The target is a YbjN domain-containing protein from an Actinomycetota bacterium.

Target sequence: MTRCVSRSDYVSESLAVVNSKELVKFLEDNDIAYQVANDSTVIVTFSGNHRKTITVVCSTGQRYLRMESFIARNPDENHQVVYRWLLEQNVKIPMASYGVDQFGDIYLRSSMLTSTVTPDVLDQVLGVFARNSEESFNVILELGFRQAIEREWAWRTSRGMSTENLEAFSHLINELD

Starting binder: MEFTPEERERLEQARDALREGRFDGSNIPTGINPDDPKLAAFLFYIRRGDYEAAQKAVEEILR

Here is the predicted structure of the unmutated complex.
Amino acid sequence: MTRCVSRSDYVSESLAVVNSKELVKFLEDNDIAYQVANDSTVIVTFSGNHRKTITVVCSTGQRYLRMESFIARNPDENHQVVYRWLLEQNVKIPMASYGVDQFGDIYLRSSMLTSTVTPDVLDQVLGVFARNSEESFNVILELGFRQAIEREWAWRTSRGMSTENLEAFSHLINELD
Amino acid sequence: MEFTPEERERLEQARDALREGRFDGSNIPTGINPDDPKLAAFLFYIRRGDYEAAQKAVEEILR
């Protein structure tokens, strides 16, 4: 009697539960820089244009893969405008959302059931972190740290120093004094 | 990475508070680099309220 091939043979690539070792294997297979912090925590790093380093903490619990990336310190000003912008992004961003911690610092966060995490899901969610951490940086600086940017620009120009690293904010300087 | 004396003192106070079950977040140094892997893990556990893991993380940082 010939045994039939079942549908389960076609889905064998799904993992039952992702863990730190499987996460590390994925990162190595895709040449993604990482460091192991402990048995359940892996730190992923990306290079960004506006931020030199984007760091994603990845924690593999029994039930959830949790991921977090620091975005910005508690803003100096315009908190309601910043928070509205974060909420607007949360409507658009798949698999992750911005949040504010007990200190007022801004993080991008994700939680996913370990049983649903595949290599394609990991690739997609890490891309969400890398892209959104990079794209949000200047927006949050402009909205929540405007006075600090204006002071730094004035200080540099008064000393004949370069303002190249502030060029994205030149429209703030060209407004009425 | 390296810490200023003030940053190290605050981390030591956080470690002591975590050991004694009295941690309230007031001892987290401002200005430390949250992208340092050891600090990132420590801050992650603090944000989640996993103070046992936070204690282990800060003890490793200070060793």

All structures and changes in binding described here are computed predictions, and none has been confirmed by measurement.

## Design 1: F44→K

Swapping in F44→K is predicted to weaken binding. In the parent, this helix 2 phenylalanine lies against target strand residues V57, S59, R66 and E68. With lysine, the binder cannot be placed reliably, which suggests that a flexible, charged chain is a poor substitute for the broad ring.

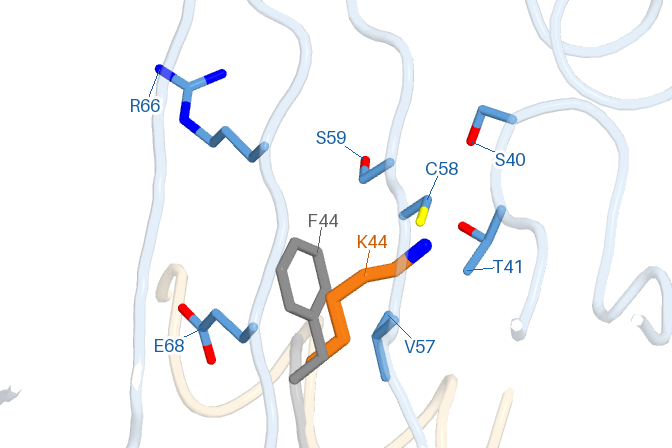
F44→K laid onto the parent's pose near target V57, S59, R66 and E68, with the old side chain gray, the new one orange and target residues blue. Each close-up shows one of several predicted models, with close polar atoms joined by dashes; a bond that most other predictions lack is treated as absent in the text.

## Design 2: I28→T + R48→E

Computed against the parent, I28→T + R48→E is positive for binding. Binder loop residue 28 touches target F103 either way. In helix 2, R48 sits beside the like-charged target R66, whereas E48 forms salt bridges with target R66 and R109. Turning repulsion into attraction is a plausible cause, though neither mutation is tested alone. Both carry forward.

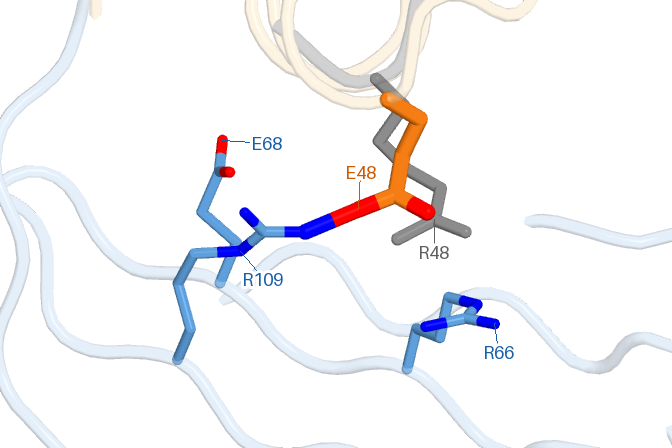
R48→E with target R66, E68 and R109.

## Design 3: G25→N + D35→Q

The G25→N + D35→Q pair boosts predicted affinity. At binder loop position 25, a backbone hydrogen bond to target Q102 gives way to contact with Q102 and F103. Binder D35 only grazes the target, while the longer, neutral Q35 hydrogen-bonds to the backbone of target T55 and F70. Either change could help, and both join the parent, although binder E48 loses its bridge to target R109.

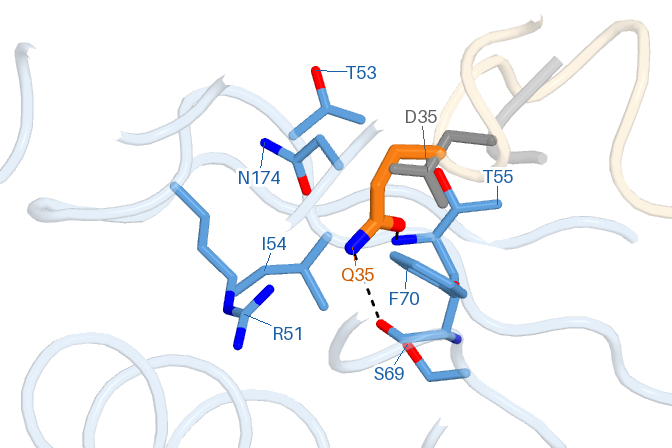
D35→Q with target R51, T53, T55 and F70.

## Design 4: P29→A + Y45→S

With P29→A + Y45→S, the binder is expected to bind worse. Its loop residue 29 gains contact with target F103. In helix 2, however, Y45 hydrogen-bonds to target N38 and T41, and the short serine keeps no lasting contact. Lost reach may explain the decline, as may a looser loop without proline. The parent stays.

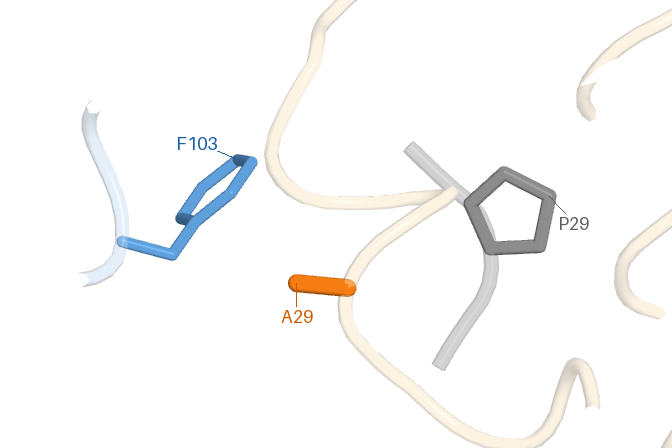
P29→A near target F103, with the old binder laid onto the new pose.

## Design 5: P34→M + P37→L

Introducing P34→M + P37→L leaves a far weaker binder in the model. The parent's loop P34 rests against target F70, N174 and L176, and its helix 2 P37 against target T45. The variant has no dependable placement. Added bulk or lost backbone rigidity could be responsible, and the pair is dropped.

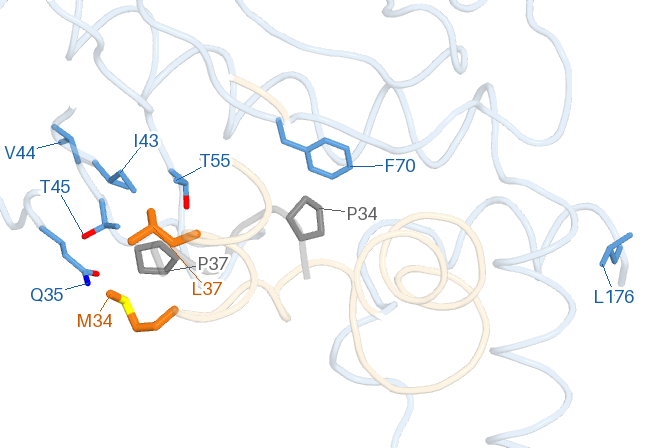
P34→M + P37→L with target I43, T45, F70 and L176.

## Design 6: N33→R + F44→I

Against the parent, the computed effect of N33→R + F44→I is strongly negative. Binder loop residue N33 only brushes target N174, while F44 covers target V57, S59 and E68. Again the binding arrangement becomes uncertain. Together with design 1, this hints that position 44 needs its flat ring, though the new arginine may share the blame.

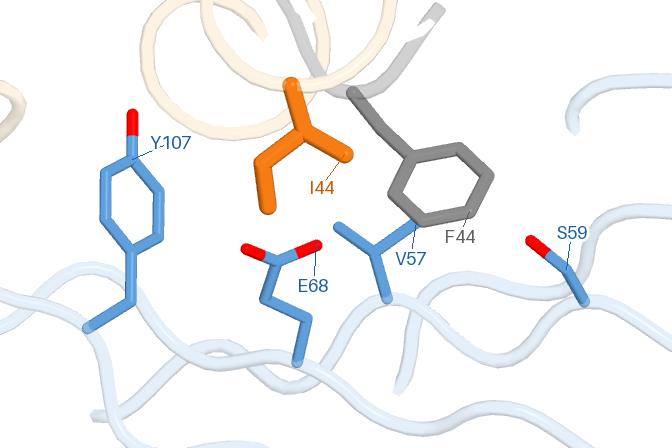
F44→I with target V57, S59, E68 and Y107.

## Design 7: A53→D

The A53→D mutation leaves predicted affinity about the same. Neither side chain at this helix 3 position stays in touch with the target, so the new charge has no apparent partner. Small contact changes elsewhere bring no net benefit, and the parent keeps alanine.

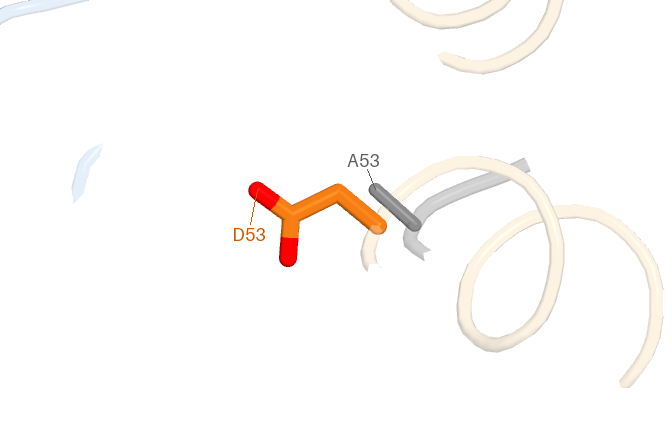
A53→D, with no target residue close enough to be drawn.

## Design 8: A57→I

A57→I is expected to make the binder bind better. Alanine in helix 3 makes no sustained contact, and isoleucine just reaches target N38 and T41. Elsewhere, binder P37 and A41 settle against target I43 and binder F44 regains target R66, although binder Y45 loses its hydrogen bond to target N38. The benefit may be indirect, through the seating of helix 2. The mutation is kept.

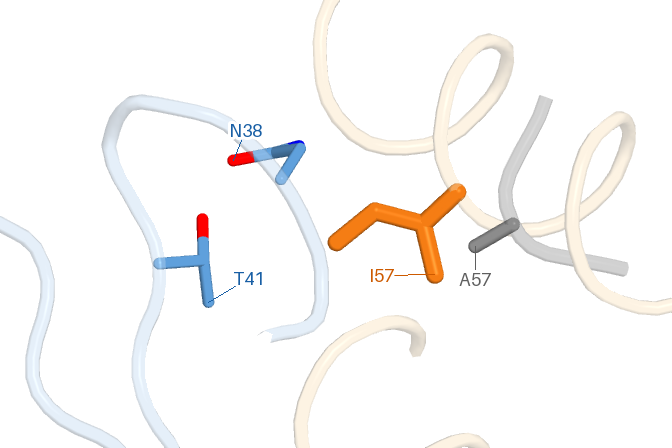
A57→I with target N38 and T41.

## Design 9: R47→Y

Swapping in R47→Y gives a weaker predicted binder. Arginine in helix 2 forms a salt bridge with target E68 and lies against target D101 and Y107. Tyrosine touches target F103 and Y107 but cannot supply the bridge. This partly acidic patch seems to prefer a positive charge, and R47 remains.

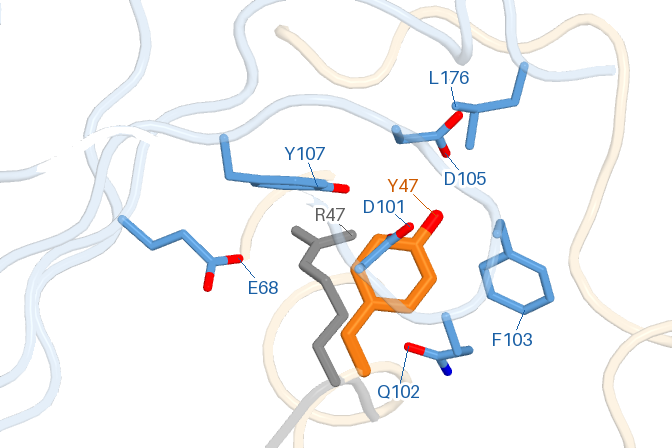
R47→Y with target E68, D101, F103 and Y107.

## Design 10: N33→M

Compared with the parent, N33→M is computed to be negative for binding. Methionine turns a glancing contact with target L176 into a fuller one. Next door, however, binder P34 loses target F70 and N174, and binder Q35 loses its backbone hydrogen bond to target T55. The new contact apparently comes at the expense of the surrounding loop, so it is not retained.

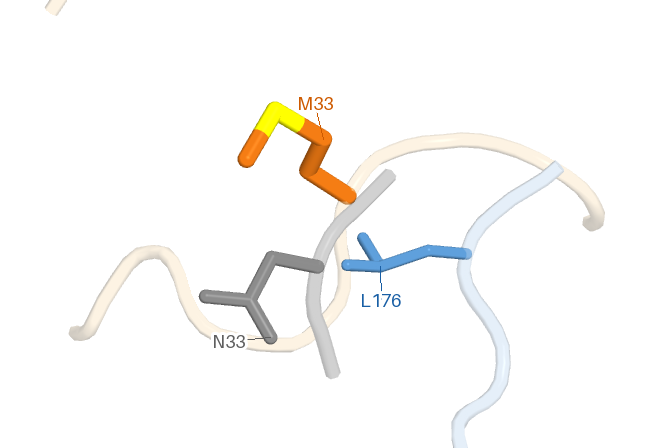
N33→M with target L176.

## Design 11: P34→K

The P34→K mutation raises modelled affinity. Proline in the binder loop touches target F70 and N174. Lysine keeps F70, touches target L176 and adds a salt bridge with target D105. It probably suits the site because its hydrocarbon stem can lie along the ring while its charged tip reaches the acid. K34 enters the parent.

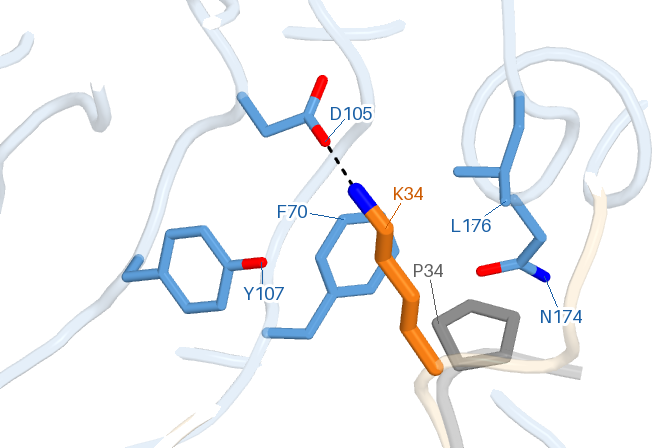
P34→K with target F70, D105, N174 and L176.

## Design 12: S26→A

With S26→A, the binder is predicted to bind about as well as before. This loop position has no persistent target contact with either residue, so removing the hydroxyl appears to cost the interface nothing. The parent is unchanged.

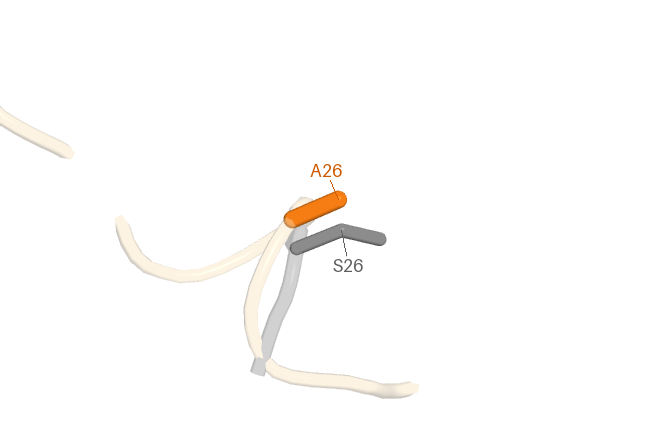
S26→A, with no target residue near enough to be drawn.

## Design 13: K38→L + K56→E

Bringing in K38→L + K56→E yields a stronger predicted binder. In helix 2, K38 merely skims target Q35, whereas leucine makes a nonpolar contact with target A37. In helix 3, K56 has no regular partner, whereas glutamate hydrogen-bonds to target N38. Each mutation thus engages a largely idle position, and both carry forward without their shares being separated.

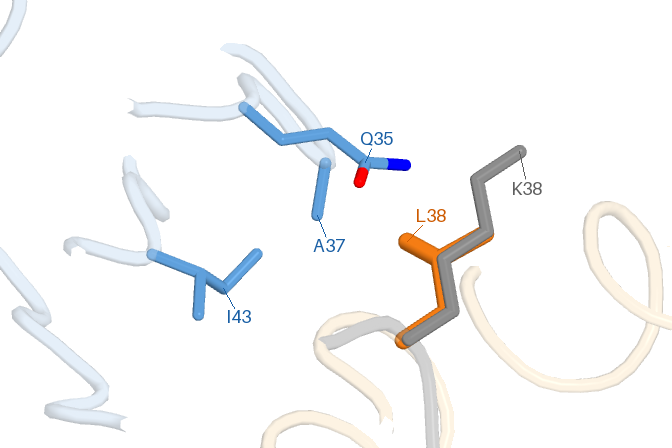
K38→L with target Q35, A37 and I43.

## Design 14: K34→Q + L38→Q

Relative to the parent, K34→Q + L38→Q comes out negative for computed binding. Binder K34 now bridges to both target D105 and E175. Glutamine keeps the contact with target F70 but offers only a hydrogen bond to D105. At binder position 38, glutamine gives up target A37 and scarcely reaches target Q35. Either loss could matter, and the parent stands.

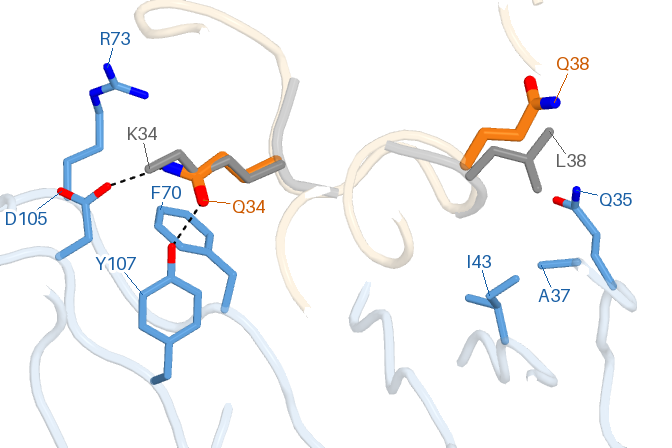
K34→Q + L38→Q with target Q35, A37, F70 and D105.

## Design 15: K34→P + Y45→H

The K34→P + Y45→H pair compromises predicted affinity. Proline still touches target F70 but forfeits the salt bridges, consistent with design 11. Binder Y45 hydrogen-bonds to and rests against target T41 and S59, while the smaller histidine retains only the bond to T41. The cost of histidine alone is unknown, and neither mutation is kept.

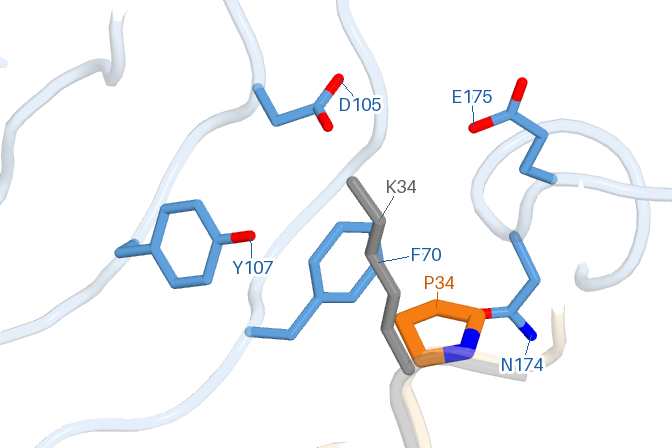
K34→P with target F70, D105 and E175.

## Design 16: N25→Q

N25→Q is expected to make little difference to binding. Both amides hydrogen-bond from the binder loop to target Q102, so the extra length seems tolerated. Binder T28 gains a hydrogen bond to target Q102 and binder T30 meets target F103, without a clear benefit. N25 stays.

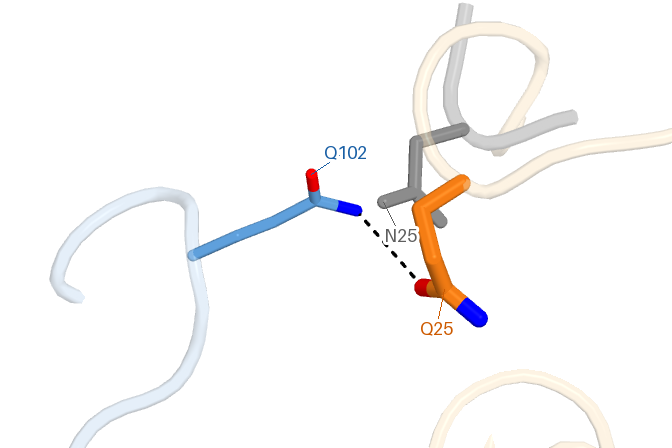
N25→Q with target Q102.

## Design 17: E56→L

Swapping in E56→L weakens predicted binding. Glutamate in helix 3 touches and hydrogen-bonds to target N38, while leucine, like the original lysine, holds no lasting contact. This suggests that the position needs a hydrogen-bond acceptor, and E56 is retained.

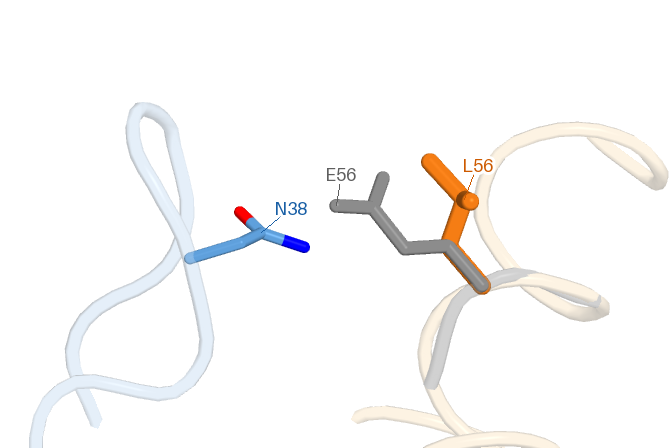
E56→L with target N38.

## What this target wants

The best binder is design 13, which carries G25→N + I28→T + P34→K + D35→Q + K38→L + R48→E + K56→E + A57→I. It is predicted to bind far better than the starting binder, with a confidently modelled interface.

Final binder: MEFTPEERERLEQARDALREGRFDNSNTPTGINKQDPLLAAFLFYIREGDYEAAQEIVEEILR

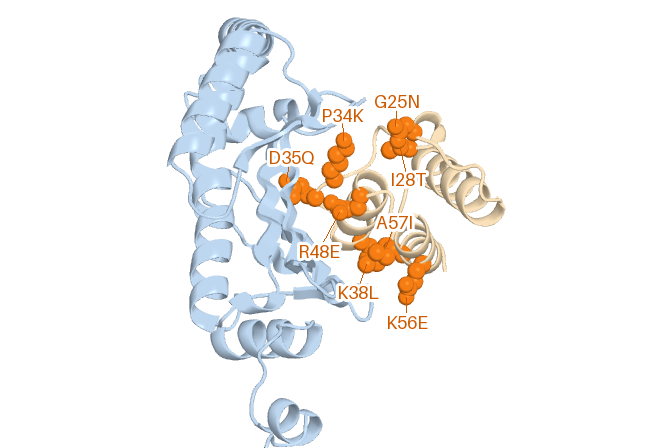
The whole final complex, with the target pale blue, the binder pale orange and side chains that differ from the start as orange spheres.

The predictions favor a helix 2 that lies across the target's strands, with aromatic F44 over target V57, S59, R66 and E68, and Y45 reaching target T41 and S59. Nonpolar binder residues P37, L38 and A41 cover target A37, I43 and V57. Charges should match their local partners: positive at binder 47 for target E68, negative at 48 for target R66, and positive at 34 for target D105 and E175.

Around this core, the modelled interface uses hydrogen bonds from binder N25 to target Q102, Q35 to the backbone of target T55 and F70, and E56 to target N38. Isoleucine is favored over alanine at binder 57, perhaps indirectly, while the changes at 26 and 53 matter little.

The predictions argue against replacing the ring at binder 44, removing the charges at 34 or 47, or putting leucine at 56. Smaller residues at 45, a larger one at 37 and arginine at 33 also merit caution, though they are tested only in pairs. As methionine at 33 suggests, a new contact can be a poor trade when it disturbs those of its neighbors.